# Substitutions in a minibinder against an LpdD-like protein

The starting design is a 68-residue minibinder with three helices, the second of which lies against a largely helical face of the target, an LpdD-like chaperone-like domain-containing protein from Bacillota. All structures and binding outcomes here are computed rather than measured.

Target sequence: MSSEFCFACTVLGAPLTARLQPLDGGMRAEIYGGTRPHIGAVSIAGPDGKVSTTQFPAHRDGVVSARWAGALAAAGYRPAVVLAGIHYDHLDRAGIDQVVQATEHLLHQALEALAATS

Starting design: NSEGSKRLYEAAEKLADEEGLDKFRFIFFYGSVFYEKYKKDPTDEDIKEFLENNGKEIVEEFRELQKQ

Backbone model:
């Protein structure tokens, strides 16, 4: 049984990783990385595609997890559960933008691969 | 708390719409700058103050980064 897709890139000298596992029409996914990967937020897209997010204080990983949950649900994976935990030490303004672009790149890679195997 | 963050992101989304910016990338950027400055979860007062005092500056900085 094929169970998991893994995508990774290096941004600002540290890895950024996404793991996705289709589960009977739904999806379990994680995106984590940087210098100190962690669990900062979880987003759930329900059967109707609406996304709810729980984010730990002082984290903003929920922006990423919500984007991924919404995109997976729009692609037909419902329910979709996405964990996000990305942390880069000493991130400057240009680095912030590079990190978010990397998360979008990984999302597009994942969606392309999933479409090719469905 | 997550309610304050939600309202911060809603303010960022509205600003992105008004300025014609990529919503997802701008929301992440705007929120990151907020937390860098305030170093705490947002209150409604913080959100209003940040938008009024820093909103235009952040939009211009984001636009400059998109040209790179």
């Amino acid at each position: 049984m094929s169970s998991e897709f893994c995508f990774a890139c290096t941004v600002l000298g540290a890895p950024l990783t996404a793991r996705l596992q289709p589960l009977d029409g739904g999806m379990r996914a994680e995106i984590y990385g940087g210098t100190r990967p962690h669990i900062g937020a979880v987003s759930i897209a329900g059967p109707d595609g609406k996304v709810s997010t729980t984010q730990f204080p002082a984290h903003r990983d929920g922006v990423v997890s919500a984007r991924w949950a919404g995109a997976l649900a729009a692609a037909g994976y419902r329910p979709a559960v996405v964990l996000a935990g990305i942390h880069y030490d000493h991130l400057d303004r240009a680095g912030i933008d590079q990190v978010v672009q990397a998360t979008e790149h990984l999302l597009h890679q994942a969606l392309e691969a999933l479409a090719a195997t469905s | 708390n997550s309610e304050g963050s939600k309202r911060l992101y809603e303010a960022a989304e509205k600003l992105a719409d008004e300025e014609g910016l990529d919503k997802f990338r701008f929301i992440f950027f705007y929120g990151s700058v907020f937390y860098e400055k305030y170093k705490k979860d947002p209150t409604d007062e913080d959100i209003k103050e940040f938008l009024e005092n820093n909103g235009k500056e952040i939009v211009e900085e984001f636009r400059e980064l998109q040209k790179q």

On binder helix 2, Phe24, Ile27, Phe28 and Phe29 cover a hydrophobic patch formed by target Val63, Val64, Ile96 and Val100. Polar contacts surround it: binder Arg25 pairs with target Asp97, binder Ser32 hydrogen-bonds to target Arg60, and binder Glu36 and Glu61 pair with target Arg93. In a loop, binder Asp41 reaches target Pro57 and Ala58.

## Trial 1

Problem: Binder Phe24, in helix 2, lies against target Val63, Val64, Arg67, Val100 and Glu104. What does p.Phe24Leu do?

Solution: The variant is predicted to bind worse, and the starting sequence remains the working design. No reliable pose emerges; leucine may cover too little of the surface that the ring spans.

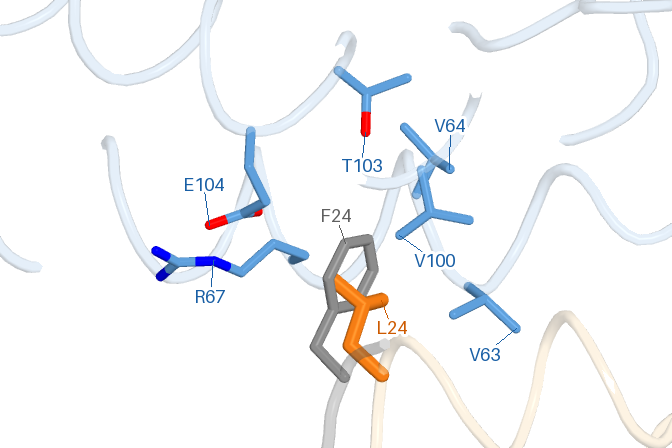
The p.Phe24Leu site, with the old side chain gray, the new one orange, and target residues including Val63, Arg67 and Val100 blue. Throughout, dashed lines are the polar contacts of just the one model drawn; the text follows the consensus of the predictions, so the two can differ.

## Trial 2

Problem: Binder Arg25 forms a salt bridge with target Asp97 and touches target Val100 and Gln101. How does p.Arg25Asn fare?

Solution: It is predicted to bind worse, so arginine stays. The binder cannot be placed confidently, perhaps because asparagine lacks arginine's reach and charge.

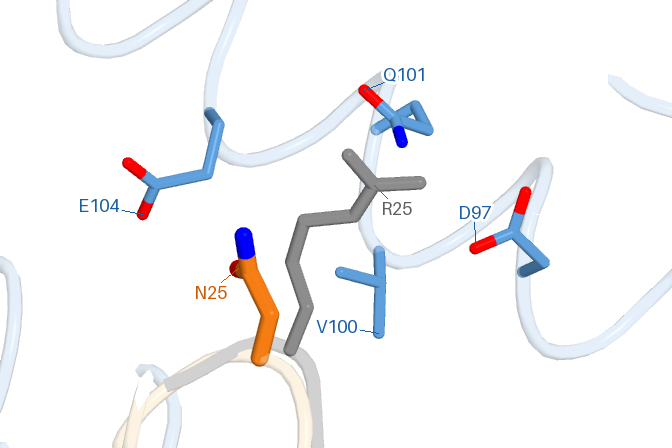
The p.Arg25Asn site with target Asp97, Val100 and Gln101.

## Trial 3

Problem: Binder Phe28 sits on target Val63, Val64, Ile96 and Val100. What follows when p.Phe28Tyr adds a hydroxyl?

Solution: Predicted to bind better, this variant becomes the working design. Tyrosine touches the same residues, so the ring's packing seems preserved, but the contacts do not explain the gain.

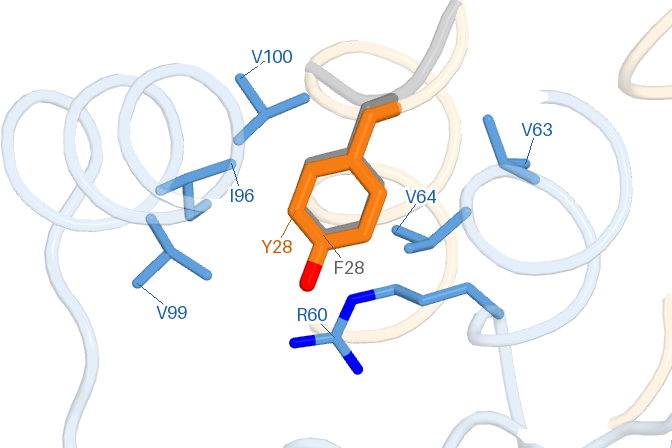
The p.Phe28Tyr site with target Val63, Val64, Ile96 and Val100.

## Trial 4

Problem: Binder Ser2, in a loop, grazes target Gln55, while binder Glu18, in helix 1, has no steady target partner. In helix 2, Gly31 grazes target Arg60, and Ser32 hydrogen-bonds to that arginine and touches target Ile96. What does p.Ser2Asn/p.Glu18Lys/p.Gly31Ala/p.Ser32Glu do?

Solution: The combination is predicted to bind better, and all four substitutions are kept. Glu32 forms a salt bridge with target Arg60, and Asn2 hydrogen-bonds to the backbone of target Gln55. Lys18 and Ala31 add no contacts, and binder Tyr35 leaves target Ala58. The charge pair plausibly helps, as may alanine's preference for helices, but no single substitution can be credited.

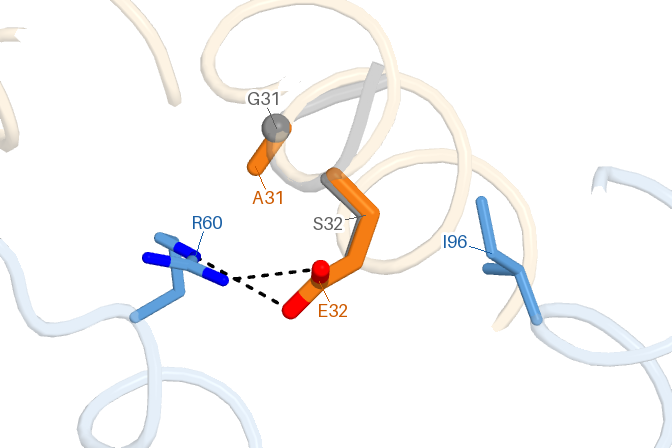
The p.Gly31Ala/p.Ser32Glu sites with target Arg60 and Ile96.

## Trial 5

Problem: Binder Ala31 only brushes target Arg60. What happens with the larger side chain of p.Ala31Tyr?

Solution: The variant is predicted to bind worse and is set aside. Tyr31 rests against target Arg60 and Val63, but binder Tyr9 loses a hydrogen bond to target Gln55. The added bulk may disturb its neighbors.

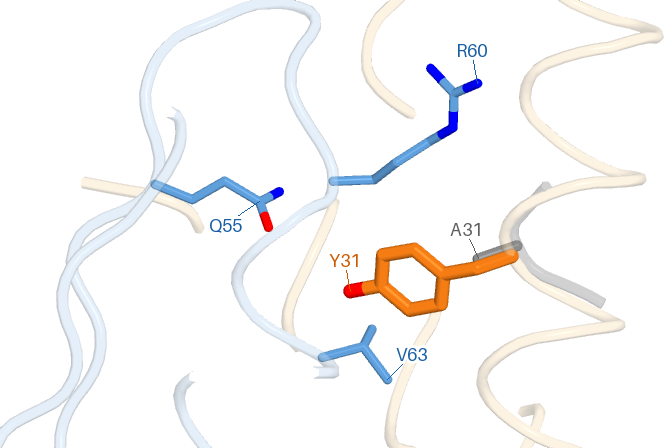
The p.Ala31Tyr site with target Gln55, Arg60 and Val63.

## Trial 6

Problem: Binder Asn2, Asp41 and Gln66 hydrogen-bond to target Gln55, Ala58 and Asp97, respectively, and binder Glu32 pairs with target Arg60. How does p.Asn2Leu/p.Glu32Tyr/p.Asp41Val/p.Gln66Lys fare?

Solution: It is predicted to bind far worse and is dropped. No dependable pose is found. Removing several polar anchors together is a likely cause, though their shares cannot be separated here.

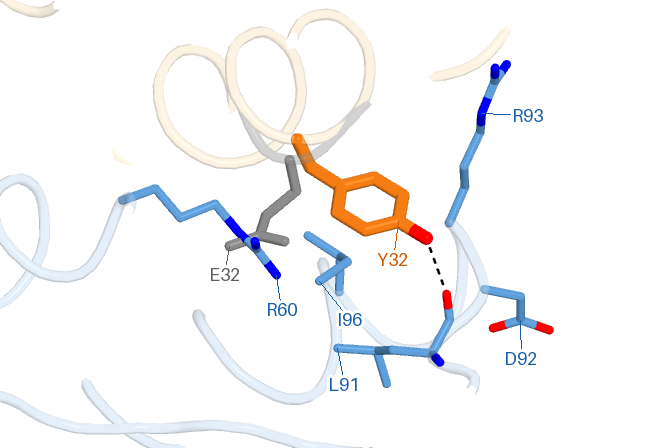
The p.Glu32Tyr site with target Arg60, Arg93 and Ile96.

## Trial 7

Problem: Binder Asp41 touches target Pro57 and hydrogen-bonds to the backbone of target Ala58. What does p.Asp41Val do alone?

Solution: Aspartate stays, as the variant is predicted to bind worse. Valine still touches target Pro57, but its side chain cannot hydrogen-bond. Renewed contact between binder Tyr35 and target Ala58 apparently does not compensate.

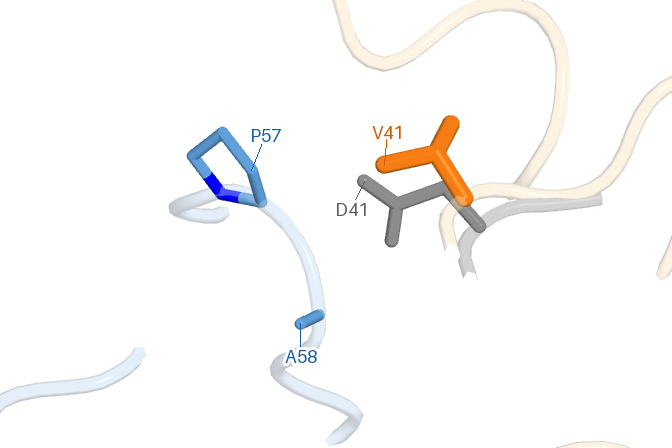
The p.Asp41Val site with target Pro57 and Ala58.

## Trial 8

Problem: Binder Phe24 spans target Val63, Val64, Arg67, Val100 and Glu104. What happens when p.Phe24Glu replaces the ring with an acid?

Solution: The variant is predicted to bind far better and becomes the working design. Glu24 contacts only target Arg67, forming a salt bridge. Nearby, binder Arg25 trades target Gln101 for Glu104, binder Tyr28 trades target Ile96 for Thr103, and binder Phe29 gains target Asp97. Charge pairing seems to suit this edge of the patch more than hydrophobic coverage does, and helix 2 may settle differently as a result.

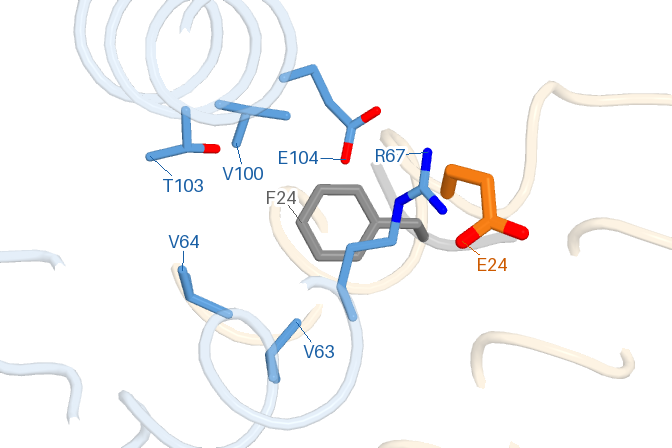
The p.Phe24Glu site with target Val63, Arg67, Val100 and Glu104.

## Trial 9

Problem: Binder Ser5, in helix 1, hydrogen-bonds to target Gln55. What is the effect of p.Ser5Met?

Solution: This design is predicted to bind far worse, so serine is retained. Its placement is uncertain; methionine lacks the hydroxyl and may be too large for the space.

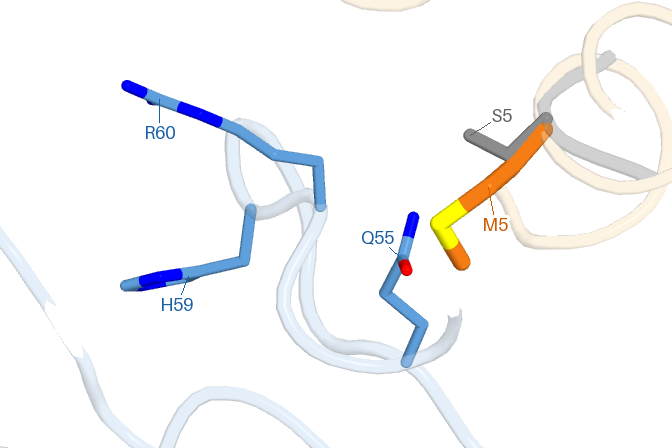
The p.Ser5Met variant laid onto the earlier pose, with target Gln55, His59 and Arg60.

## Trial 10

Problem: Binder Leu65, in helix 3, rests on target Arg93, Ala94 and Asp97. How does p.Leu65Gln compare?

Solution: It is predicted to bind far worse, and leucine stays. There is no trustworthy pose to inspect. Even charged residues offer nonpolar carbon surfaces, which leucine probably covers better than glutamine.

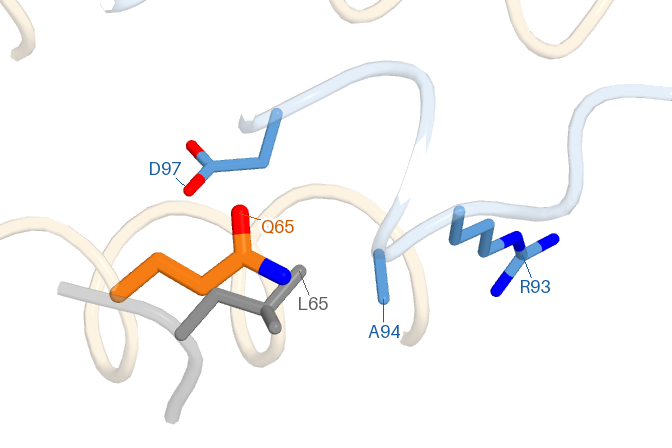
The p.Leu65Gln site with target Arg93, Ala94 and Asp97.

## Trial 11

Problem: Binder Phe29 contacts target Arg93, Ile96 and Asp97. What does p.Phe29Lys do?

Solution: Predicted to bind far worse, the variant is discarded. No clear binding arrangement emerges. Although lysine could in principle pair with target Asp97, lost ring packing and repulsion from target Arg93 may dominate.

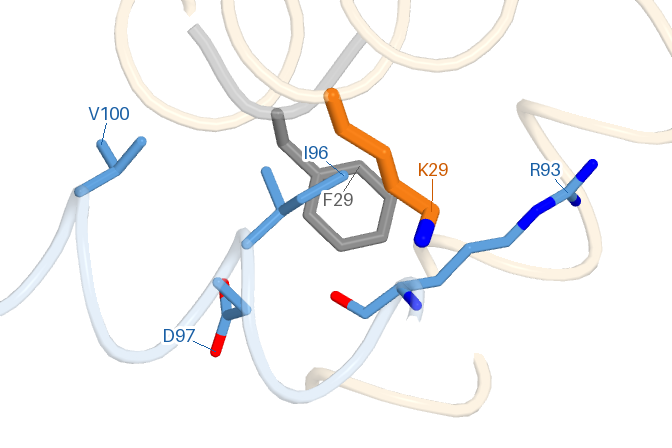
The p.Phe29Lys site with target Arg93, Ile96 and Asp97.

## Trial 12

Problem: Binder Arg25 now lies along target Val100 and Glu104. What follows from p.Arg25Tyr?

Solution: The variant is predicted to bind far worse and is not kept. Its pose is unresolved, but a flexible, positive side chain plausibly suits these acidic surroundings better than a rigid, neutral ring.

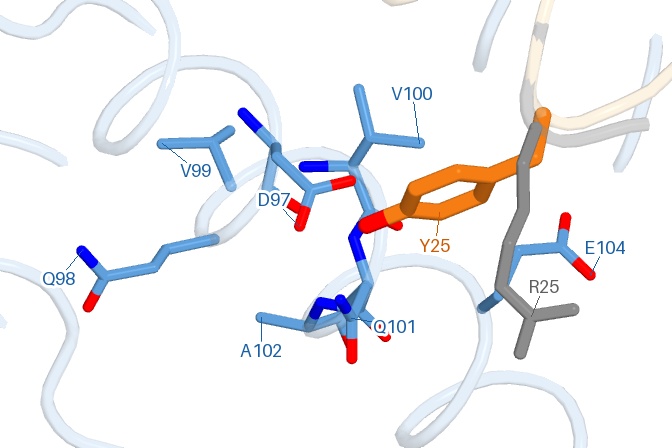
The p.Arg25Tyr variant laid onto the earlier pose, with target Asp97, Val100 and Glu104.

## Trial 13

Problem: Binder Glu24 forms a salt bridge with target Arg67. How does p.Glu24Leu fare?

Solution: It is predicted to bind far worse, so glutamate stays. Leu24 touches target Arg67, Val100 and Glu104 without a charge pair. Binder Arg25, Tyr28 and Phe29 revert to their earlier contacts, including the Arg25 salt bridge to target Asp97. The arrangement with glutamate appears more valuable than wider packing.

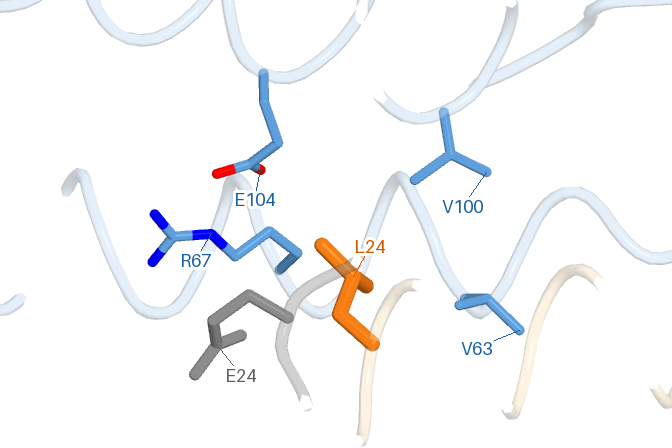
The p.Glu24Leu site with target Arg67, Val100 and Glu104.

## Trial 14

Problem: Binder Glu24 and Glu32 pair with target Arg67 and Arg60, while binder Tyr28 and Phe29 cover the hydrophobic patch. What does p.Glu24Ile/p.Tyr28Phe/p.Phe29Leu/p.Glu32His do?

Solution: The combination is predicted to bind far worse and is dropped. It yields no reliable pose. Losing both acids could account for this, but the changes at 28 and 29 may also contribute.

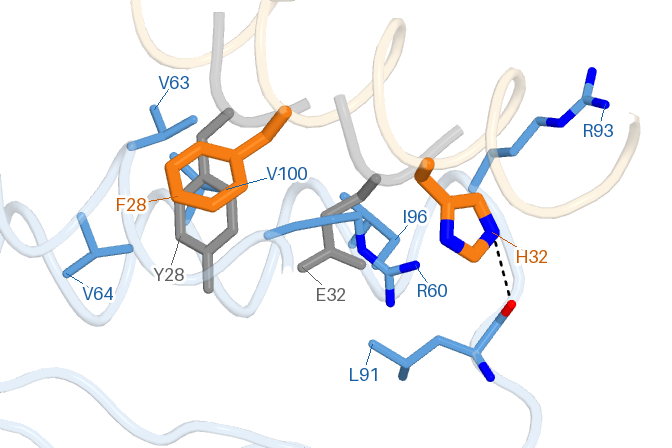
The p.Tyr28Phe/p.Glu32His sites with target Arg60, Val63, Ile96 and Val100.

## Trial 15

Problem: Binder Arg25 touches target Val100 and Glu104. What happens when p.Arg25Glu reverses its charge?

Solution: Arginine is retained, because the variant is predicted to bind far worse. The binder has no well-defined placement, possibly because target Asp97 and Glu104 repel the new acid.

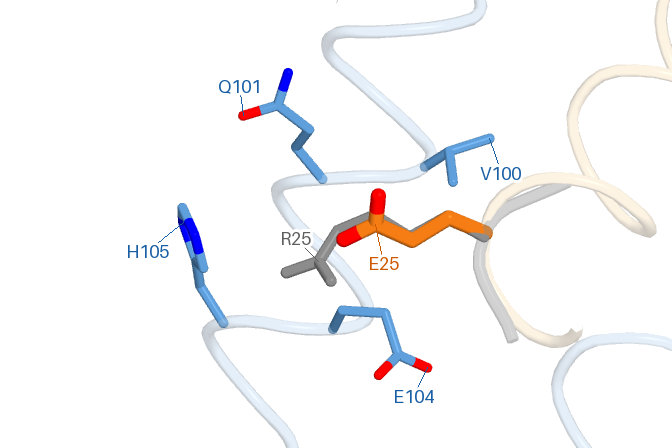
The p.Arg25Glu variant laid onto the earlier pose, with target Val100, Gln101 and Glu104.

## Trial 16

Problem: Binder Tyr28 sits against target Val63, Val64, Val100 and Thr103. How does p.Tyr28Arg compare?

Solution: It is predicted to bind far worse, and tyrosine stays. The complex cannot be modelled confidently. Burying a charge among valines in place of a ring is probably costly.

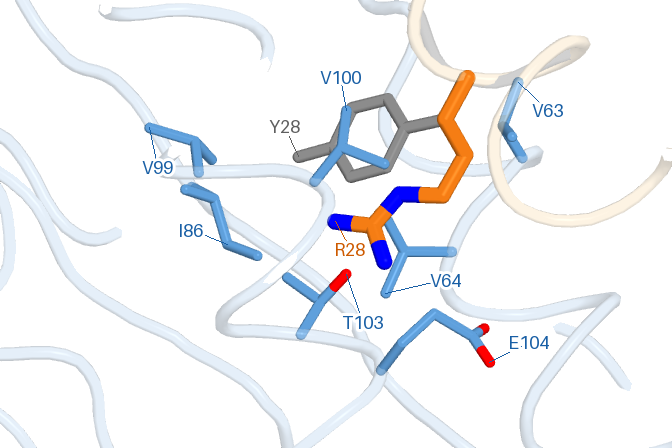
The p.Tyr28Arg variant laid onto the earlier pose, with target Val63, Val64, Val100 and Thr103.

## Trial 17

Problem: Binder Glu32 pairs with target Arg60 and touches target Ile96. What does p.Glu32Arg do?

Solution: The variant is predicted to bind far worse and is set aside. The binder adopts a different pose, with Arg32 hydrogen-bonding to the backbone of target Ala75 and touching target Tyr77. Repulsion from target Arg60 likely disfavors the original placement.

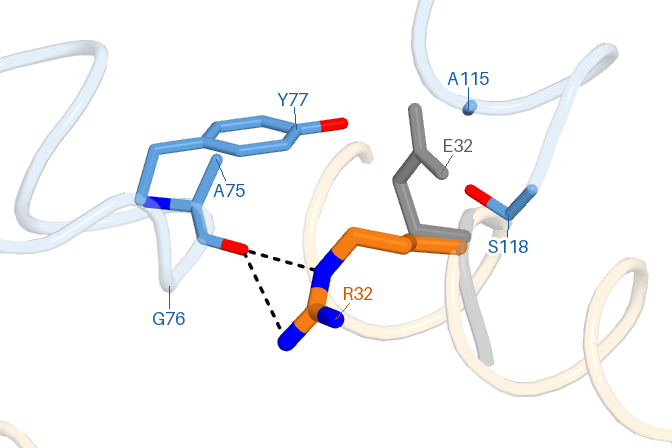
The p.Glu32Arg site, with the old binder laid onto the new pose, near target Ala75 and Tyr77.

## Trial 18

Problem: Binder Glu24 lies against target Arg67 and pairs with its charge. What follows from p.Glu24Ile?

Solution: This variant is predicted to bind far worse, leaving the working design unchanged. Ile24 touches target Arg67 without a salt bridge, and its neighbors revert as they do with leucine. This again suggests that the negative charge matters.

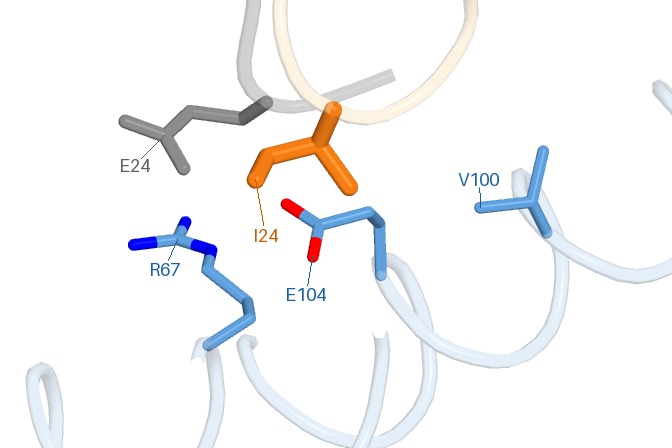
The p.Glu24Ile site with target Arg67, Val100 and Glu104.

## Trial 19

Problem: Binder Glu24 pairs with target Arg67, and binder Tyr28 covers the target's valines. In helix 3, Glu57 pairs with target Arg93, and Leu65 rests on target Arg93, Ala94 and Asp97. How does p.Glu24Val/p.Tyr28Met/p.Glu57Asp/p.Leu65Tyr fare?

Solution: It is predicted to bind far worse and is not carried forward. No convincing pose appears. Loss of the acid at 24 is a plausible contributor, but the four effects cannot be disentangled.

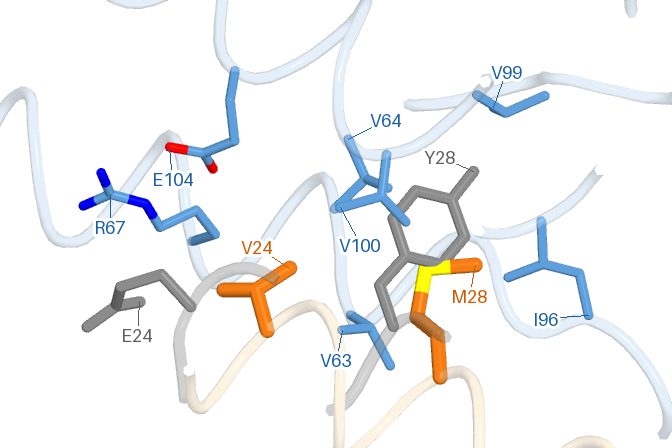
The p.Glu24Val/p.Tyr28Met sites with target Val63, Val64, Arg67 and Val100.

## The final design and what the target wants

The best design overall comes from trial 8 and is predicted to bind far better than the start. It carries p.Ser2Asn/p.Glu18Lys/p.Phe24Glu/p.Phe28Tyr/p.Gly31Ala/p.Ser32Glu.

Final design: NNEGSKRLYEAAEKLADKEGLDKERFIYFYAEVFYEKYKKDPTDEDIKEFLENNGKEIVEEFRELQKQ

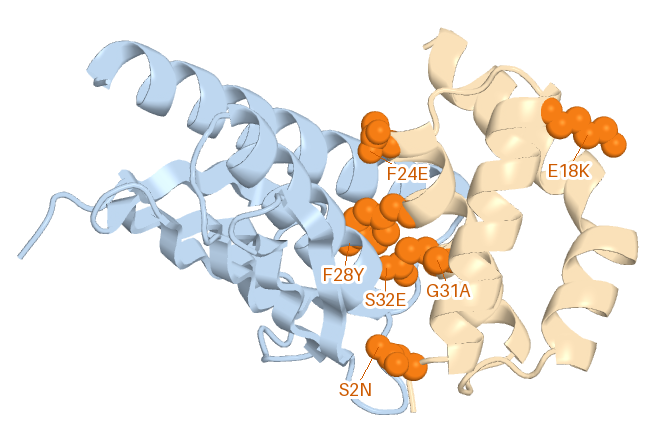
The whole final complex, with the target pale blue, the binder pale orange, and side chains that differ from the start as orange spheres.

The predictions favor an aromatic center on binder helix 2, flanked by acids. Binder Tyr28 covers target Val63, Val64 and Val100, and binder Phe29 covers target Ile96. On either side, binder Glu24 and Glu32 pair with target Arg67 and Arg60. At binder position 25, beside target Glu104, arginine outperforms every replacement tried.

Farther out, the predictions favor hydrophobic binder Leu65 and small polar groups at binder Ser5 and Asp41, which hydrogen-bond to target Gln55 and Ala58. The final model also pairs binder Glu57 and Glu61 with target Arg93 and links binder Asn2 to the backbone of target Thr53, although no trial isolates these contacts.

The predictions argue against hydrophobic replacements for binder Glu24, positive charge at 28, 29 or 32, negative charge at 25, and bulky side chains at 5 or 31. As positions 24 and 31 suggest, touching more of this target counts for less than matching its local chemistry.